Designing a nanobody against NADPH-dependent 7-cyano-7-deazaguanine reductase

A binder for this site must cover exposed phenylalanine and proline rings while accommodating the glutamates and arginines around them. Burying nonpolar surface is generally favorable, but stripping water from a charge is costly unless a partner takes its place. The target is NADPH-dependent 7-cyano-7-deazaguanine reductase from an Actinomycetes bacterium, and the binder is a nanobody.

Target sequence: MLETLENRFQGRDYLVELGAPEFTSICPLTDAPDFGELTIRYVPGEKLFELKSLRDYLTSFRERKILQEEVVNEVLERLVADGAPRFVEVEGEFAARGGMTTRVVASAGELPDSWISD

Starting nanobody: QVQLQESGGGLVQPGGSLRLSCAASGSISSFRALGWYRQPPGKQREWVATIFRDGGIHYADSVKGRFAISRDNAKNTVYLQMNDLKPEDTAVYYCNAENLRTESWGQGTQVTVSS

Computed backbone of the complex, before any changes:
Amino acid sequence: MLETLENRFQGRDYLVELGAPEFTSICPLTDAPDFGELTIRYVPGEKLFELKSLRDYLTSFRERKILQEEVVNEVLERLVADGAPRFVEVEGEFAARGGMTTRVVASAGELPDSWISD
Amino acid sequence: QVQLQESGGGLVQPGGSLRLSCAASGSISSFRALGWYRQPPGKQREWVATIFRDGGIHYADSVKGRFAISRDNAKNTVYLQMNDLKPEDTAVYYCNAENLRTESWGQGTQVTVSS
Repeated sequence: MLETLENRFQGRDYLVELGAPEFTSICPLTDAPDFGELTIRYVPGEKLFELKSLRDYLTSFRERKILQEEVVNEVLERLVADGAPRFVEVEGEFAARGGMTTRVVASAGELPDSWISD
Repeated sequence: QVQLQESGGGLVQPGGSLRLSCAASGSISSFRALGWYRQPPGKQREWVATIFRDGGIHYADSVKGRFAISRDNAKNTVYLQMNDLKPEDTAVYYCNAENLRTESWGQGTQVTVSS
């Protein structure tokens, strides 16, 4: 469970960007570490994510056998469930394997209408 | 480019111990992970252990409880203490230093566990 704090500025649309530059999980095919970087962007609803709890949650993946695509989606679902943000995006960028890099992006919710250009 | 050189390999009897060293030509503090891999005869290279920049340590199941990885950033050296060695630990052991966009490998050191 992610810890949260009250958003005192619920009447204002603003973006929070959080980075986890030393993200790691275990490749289920090779049992070796998969190295990556996660970026989380969200527009708060009633809650803000408490950073120590979020860091501990992301670090727990170092013991998880999980695909890179699954990491991004699982983190997204956790953020939605625990923080109920109006919008959230999780982007993972993972180290090259065999000369190929992997970037996975998933999102949920709606951006504020004022940020959507015509 | 950081160059890595392993040492400390050799012939050892089952149940014995060896300490591998990996000397780097430059700073290892900038890498997000330092690790050991091994290639047994006739098999693909497999992961053994990793130490992260923040001090976290992770081992392959086959070596957990018997091997210990450590590092000395001041000496730019990574270590692998191998205890209770078994014939299946016979392999060429490689040191690795990794970031998202760069990695460095040593040339390897042979460990042979045999009567």

All structures and outcomes here are computed predictions, and no binding has been measured. Residues are numbered sequentially along each chain, not by an antibody scheme. Each variant is built on, and compared with, the working design, meaning the best so far.

1. In comparison to the starting design, the binder carrying Asp54 to Tyr shows a predicted loss of affinity. In CDR2, Asp54 lies near the like charge of target Glu22 but forms a salt bridge with target Arg62. Tyrosine removes the charge, and the variant cannot be placed reliably. The bridge may outweigh the repulsion, or the ring may not fit. Asp54 stays.

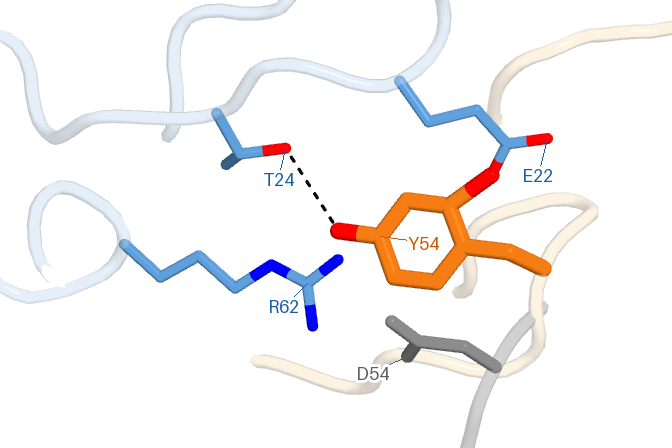
Asp54 to Tyr beside target Glu22, Thr24 and Arg62, with the old side chain gray, the new one orange and target residues blue. Here and below, any dashes link polar atoms that lie close in one sampled model; the text counts only contacts that most of the models share.

2. Under Phe52 to Leu, predicted affinity goes up. The CDR2 phenylalanine rests against target Thr24, Phe35 and Arg62, whereas leucine meets target Thr24 and Pro33. Binder Glu98 also gains a salt bridge with target Arg97, suggesting that the smaller side chain lets the nanobody settle differently. Leu52 joins the working design.

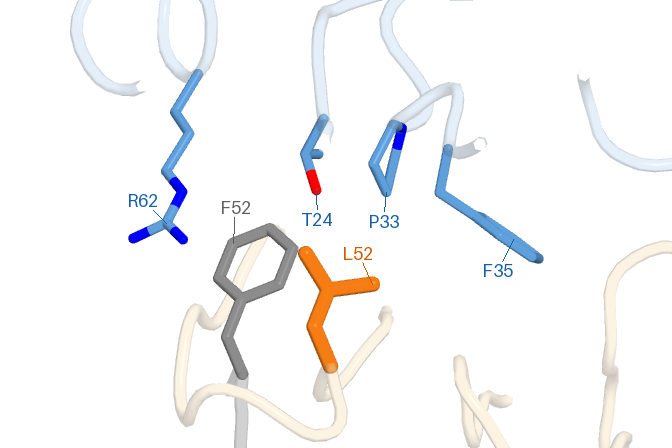
Phe52 to Leu, with target Thr24, Pro33, Phe35 and Arg62.

3. With Arg101 to Tyr, the binder is expected to bind about as tightly. This CDR3 position trades a salt bridge with target Glu93 for a hydrogen bond and packing against the same residue. The exchange appears even, and Arg101 is retained.

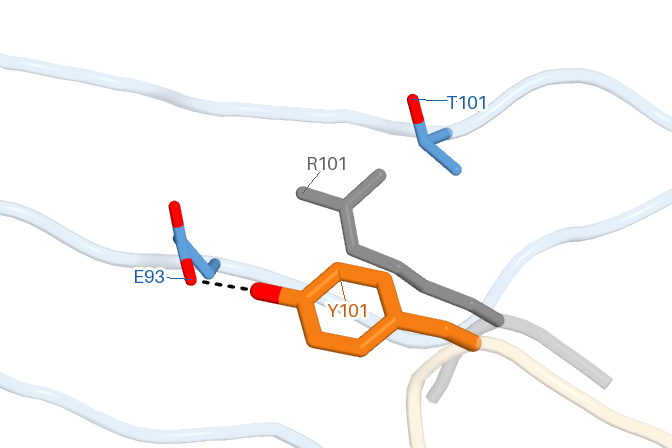
Arg101 to Tyr, with target Glu93 and Thr101.

4. The predicted affinity of the His58 to Lys variant comes out far behind that of the working design. His58, in CDR2, lies against target Pro33, while the lysine variant has no dependable binding pose. A full positive charge probably suits this nonpolar contact poorly, especially with target Arg62 nearby. The mutation is dropped.

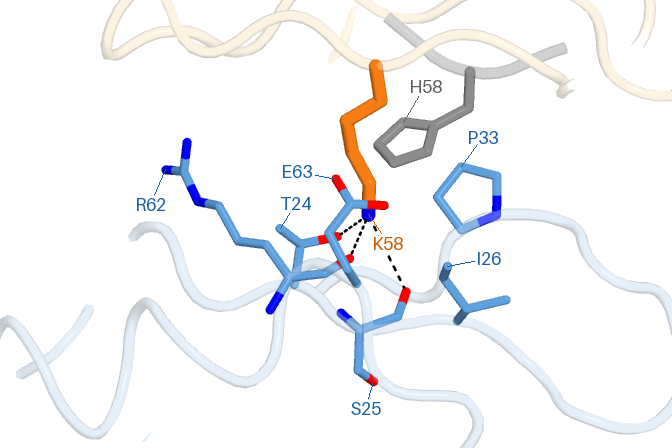
His58 to Lys, with target Thr24, Ile26, Pro33, Arg62 and Glu63.

5. Compared with the working design, the binder carrying Arg101 to Lys shows essentially no change in predicted affinity. Lysine keeps the charge but loses the salt bridge to target Glu93 and makes no lasting contact, so that bridge seems to contribute little. Arg101 remains.

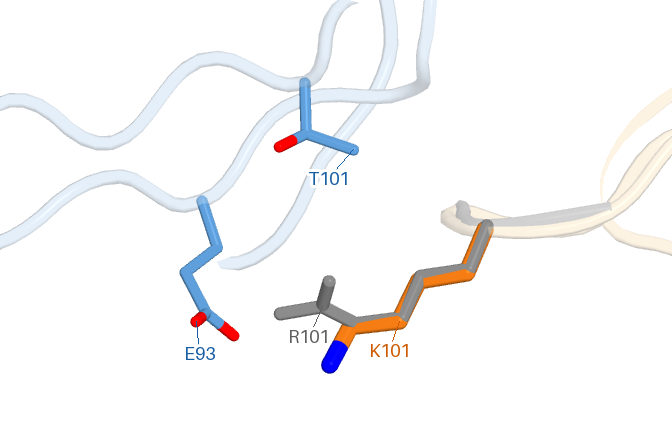
Arg101 to Lys, with target Glu93 and Thr101.

6. Under Leu100 to Asn, modelled affinity goes down sharply. In CDR3, Leu100 covers target Phe35, Gly36, Glu37, Phe94 and Ala95, and its backbone hydrogen-bonds to that of target Ala96. The asparagine variant cannot be positioned with confidence. The working design at this stage may depend on those contacts, and it keeps leucine.

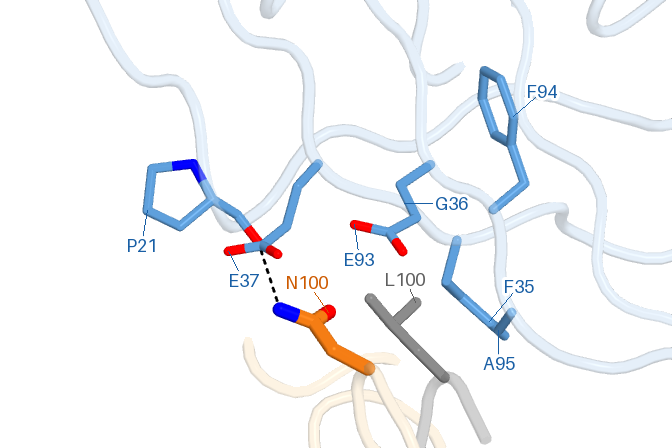
Leu100 to Asn, with target Pro21, Phe35, Gly36, Glu37, Phe94 and Ala95.

7. With Asn99 to Pro, the binder is expected to bind less tightly. The CDR3 asparagine only grazes target Phe35. Proline packs against it, and binder His58 gains a hydrogen bond to target Glu63, but salt bridges are lost from binder Arg32 to target Glu22 and from binder Glu98 to target Arg97. Proline's constrained backbone may reshape the loop. Asn99 stays.

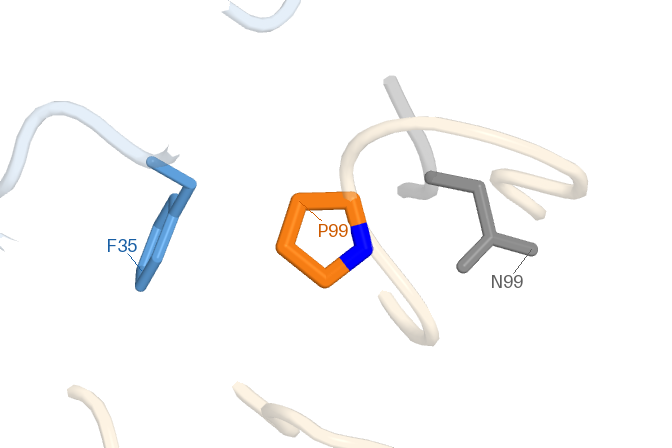
Asn99 to Pro, with target Phe35.

8. Set against the working design, the Asn99 to Leu variant comes out far behind in computed affinity. No reliable pose emerges, and asparagine's slight contact with target Phe35 cannot explain so large a loss. Together with the proline result, this suggests that Asn99 supports the shape of CDR3, and it is kept.

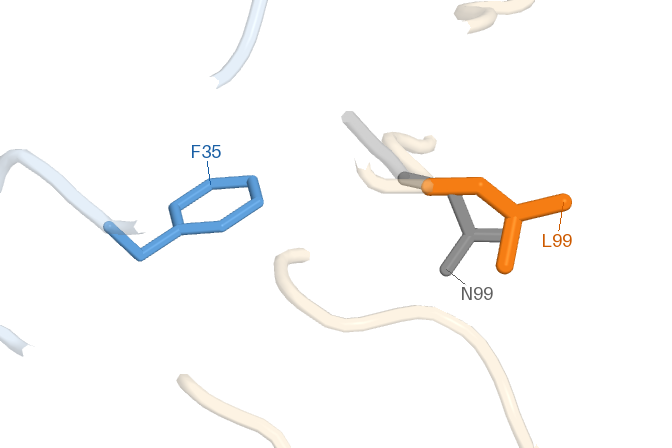
Asn99 to Leu, with target Phe35.

9. Relative to the working design, the binder carrying His58 to Leu shows a predicted gain in affinity. Leucine keeps the contact with target Pro33 and also reaches target Arg62, as binder Leu52 now does. Binder Thr50 shifts from target Pro33 to Phe35, and binder Arg53 packs against target Glu22. Binder Arg32 loses its bridge to that glutamate, and binder Trp47 leaves target Asp31. Nonpolar packing along the target arginine's side chain plausibly outweighs these losses. Leu58 is carried forward.

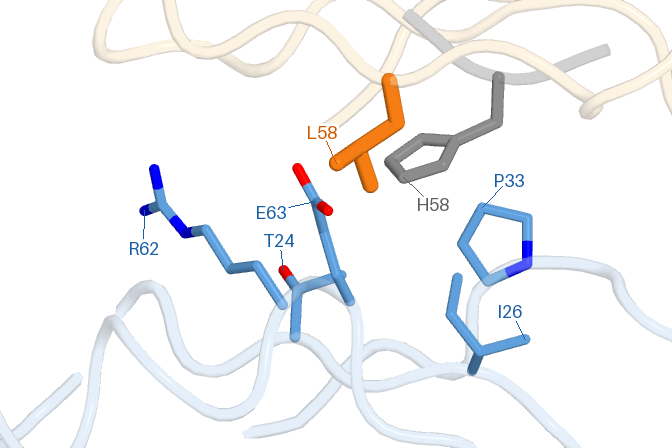
His58 to Leu, with target Thr24, Ile26, Pro33, Arg62 and Glu63.

10. Under Leu52 to Ile, predicted affinity goes down. Leucine now touches target Phe35 and Arg62, while isoleucine keeps Arg62 but exchanges Phe35 for target Thr24. Because the two are isomers, shape is the likely cause, with isoleucine branching closer to the backbone. Leu52 stays.

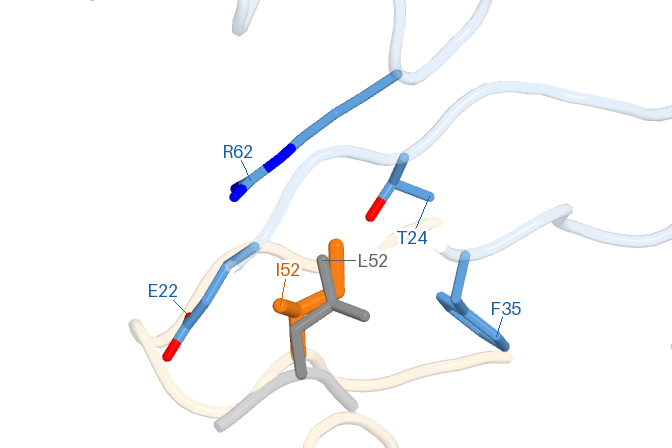
Leu52 to Ile, with target Glu22, Thr24, Phe35 and Arg62.

11. With Arg53 to Ala, the binder is expected to bind about as tightly. The CDR2 arginine packs against target Glu22 and forms a salt bridge with it, while alanine scarcely reaches it. The ion pair may barely repay the cost of displacing water. Arg53 is retained.

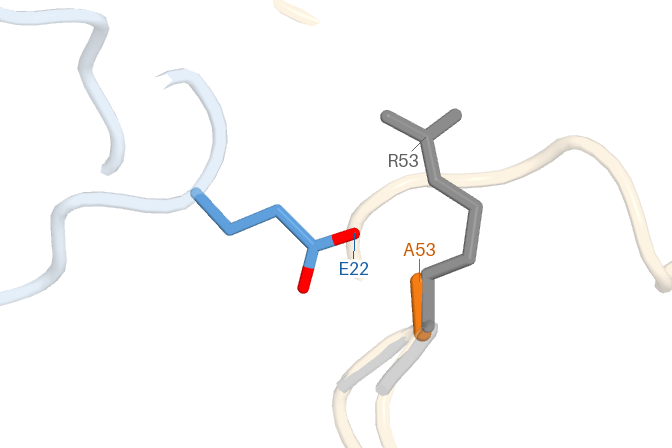
Arg53 to Ala, with target Glu22.

12. The modelled affinity of the Leu58 to Phe variant comes out roughly even with the working design. The ring keeps target Pro33 and exchanges target Arg62 for Thr24. Other contacts also trade off: binder Arg32 regains its bridge to target Glu22, for example, while binder Leu52 leaves target Arg62. Either nonpolar side chain seems acceptable, and Leu58 remains.

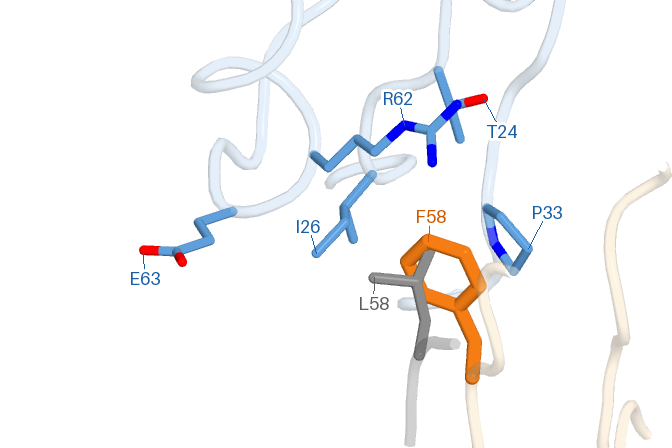
Leu58 to Phe, with target Thr24, Ile26, Pro33, Arg62 and Glu63.

13. In comparison to the working design, the binder carrying Arg32 to Gly shows a predicted loss of affinity. This CDR1 arginine hydrogen-bonds to the backbone of target Pro21 and Gly36 and lies against target Phe35. Glycine holds none of these contacts and may also loosen the loop. New packing between binder Leu100 and target Glu93 apparently cannot compensate. Arg32 stays.

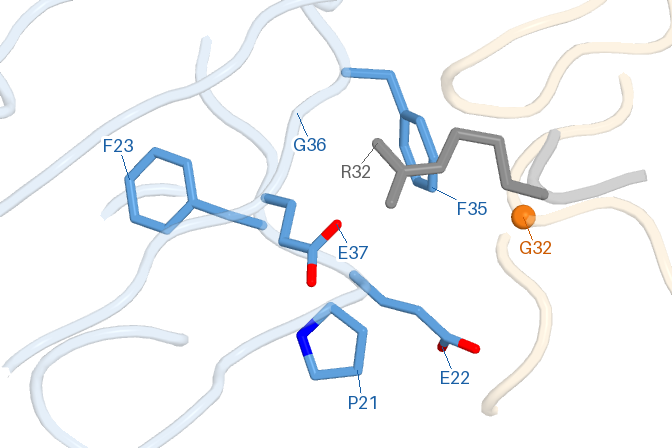
Arg32 to Gly, with target Pro21, Glu22, Phe23, Phe35 and Gly36.

14. Under Thr50 to Ile, computed affinity falls steeply. The CDR2 threonine touches target Phe35. Isoleucine adds target Pro33, which binder Leu58 gives up while gaining target Glu63. Although other contacts appear, including a salt bridge from binder Asp61 to target Lys65, the added bulk or missing hydroxyl seems to matter more. Thr50 is kept.

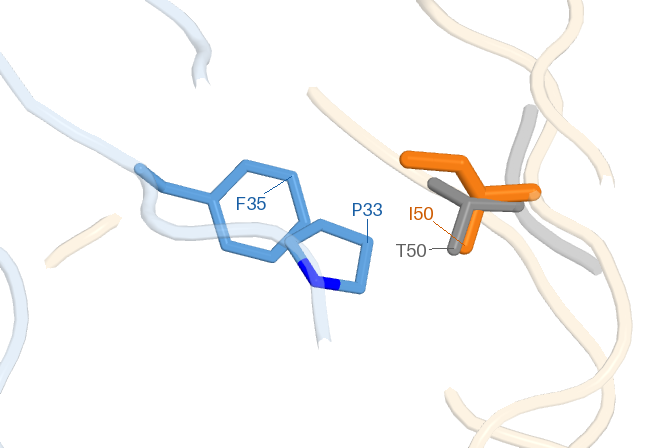
Thr50 to Ile, with target Pro33 and Phe35.

15. With Glu98 to Leu, the binder is expected to bind about as tightly as before. Both side chains at this CDR3 position rest on target Phe35, and with leucine binder Arg32 regains its bridge to target Glu22. The negative charge appears dispensable, but Glu98 remains.

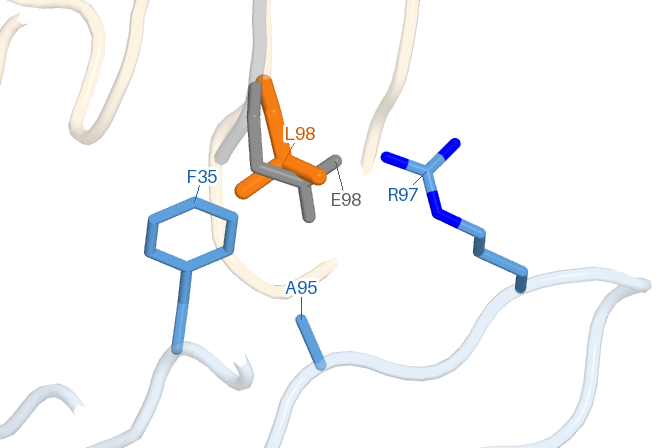
Glu98 to Leu, with target Phe35, Ala95 and Arg97.

16. The predicted affinity of the Thr50 to Met variant comes out behind that of the working design. Like isoleucine, methionine touches target Pro33 as well as Phe35, and binder Leu58 loses its contact with that proline. Crowding could explain both results, with flexible methionine easier to accommodate. Thr50 stays.

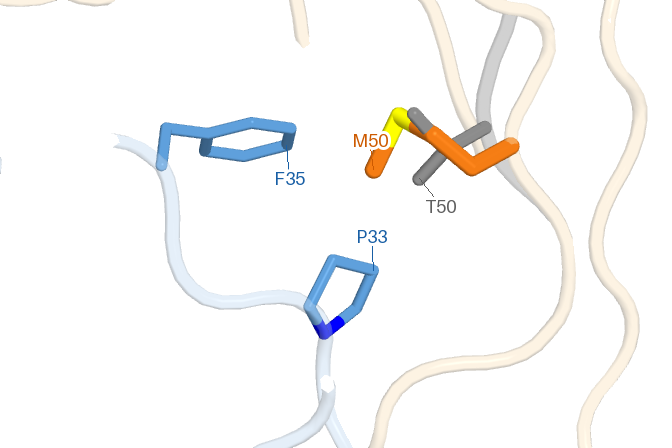
Thr50 to Met, with target Pro33 and Phe35.

17. Compared with the working design, the binder carrying Leu100 to Lys shows essentially no change in modelled affinity. Packing across target Phe35, Gly36, Glu37, Phe94 and Ala95 gives way to a salt bridge with Glu37. A polar contact can apparently substitute for that packing, though the mutation is not adopted.

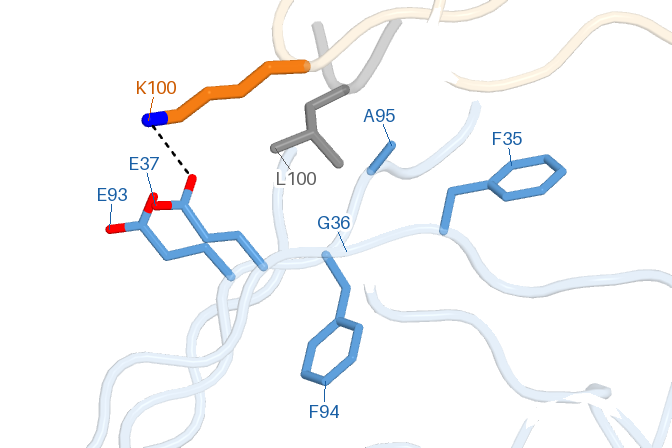
Leu100 to Lys, with target Phe35, Gly36, Glu37, Phe94 and Ala95.

18. Under Leu100 to Asn, now made alongside Leu58, predicted affinity goes up. Asparagine gives up leucine's packing and hydrogen-bonds to the backbone of target Pro21, a role well suited to an amide, while binder Leu58 loses contact with target Pro33. Variant 6 differs only in having His58, so the predicted effect depends on binder position 58. Perhaps Leu58 seats CDR2 well enough for CDR3 to take a new partner. Asn100 enters the working design.

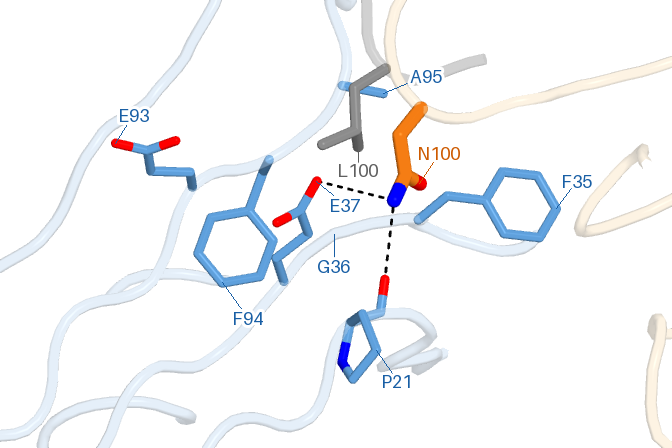
Leu100 to Asn, with target Pro21, Phe35, Gly36, Glu37, Phe94 and Ala95.

19. With Arg53 to Tyr, the binder is expected to bind far less tightly. Tyrosine still lies against target Glu22 but forms no salt bridge. Alanine gives up that bridge without penalty, so the likelier cause is that the ring disturbs binder Arg32, which loses hydrogen bonds to target Thr24 and the backbone of target Glu22 and Phe23. Arg53 stays.

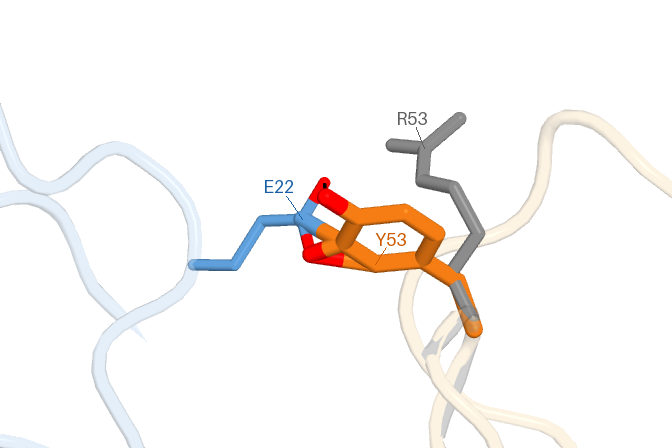
Arg53 to Tyr, with target Glu22.

The best design combines Phe52 to Leu, His58 to Leu and Leu100 to Asn. Its interface is modelled with confidence, and it is predicted to bind far more tightly than the starting nanobody.

Final nanobody: QVQLQESGGGLVQPGGSLRLSCAASGSISSFRALGWYRQPPGKQREWVATILRDGGILYADSVKGRFAISRDNAKNTVYLQMNDLKPEDTAVYYCNAENNRTESWGQGTQVTVSS

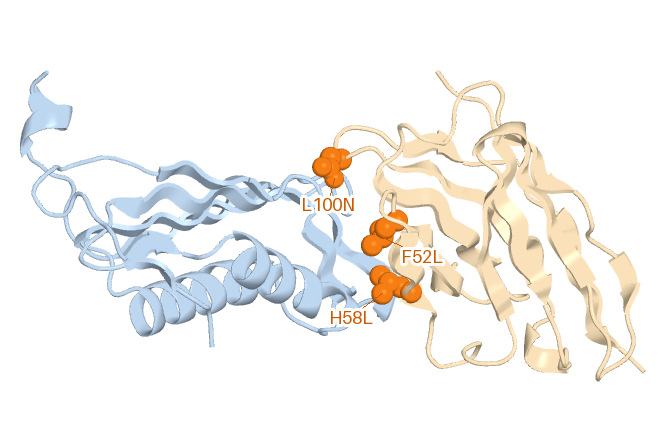
The final complex, with the target pale blue, the binder pale orange and side chains that differ from the start as orange spheres.

For this target, the predictions favor a binder that surrounds target Phe35, here with binder Arg32, Ala33, Thr50 and Glu98, while framework Trp47 covers target Ala32 and Pro33. At target Arg62, they favor nonpolar packing from binder Leu52 and Leu58 and an opposing charge from binder Asp54. They also favor hydrogen bonds to the target backbone from Pro21 to Phe23, supplied by binder Arg32 and, once Leu58 is present, Asn100.

On the binder, the charges at positions 53, 98 and 101 each appear dispensable, and position 58 also accepts phenylalanine. The predictions disfavor lysine at 58, larger nonpolar residues at 50, isoleucine or phenylalanine at 52, tyrosine at 53 or 54, glycine at 32, and proline or leucine at 99.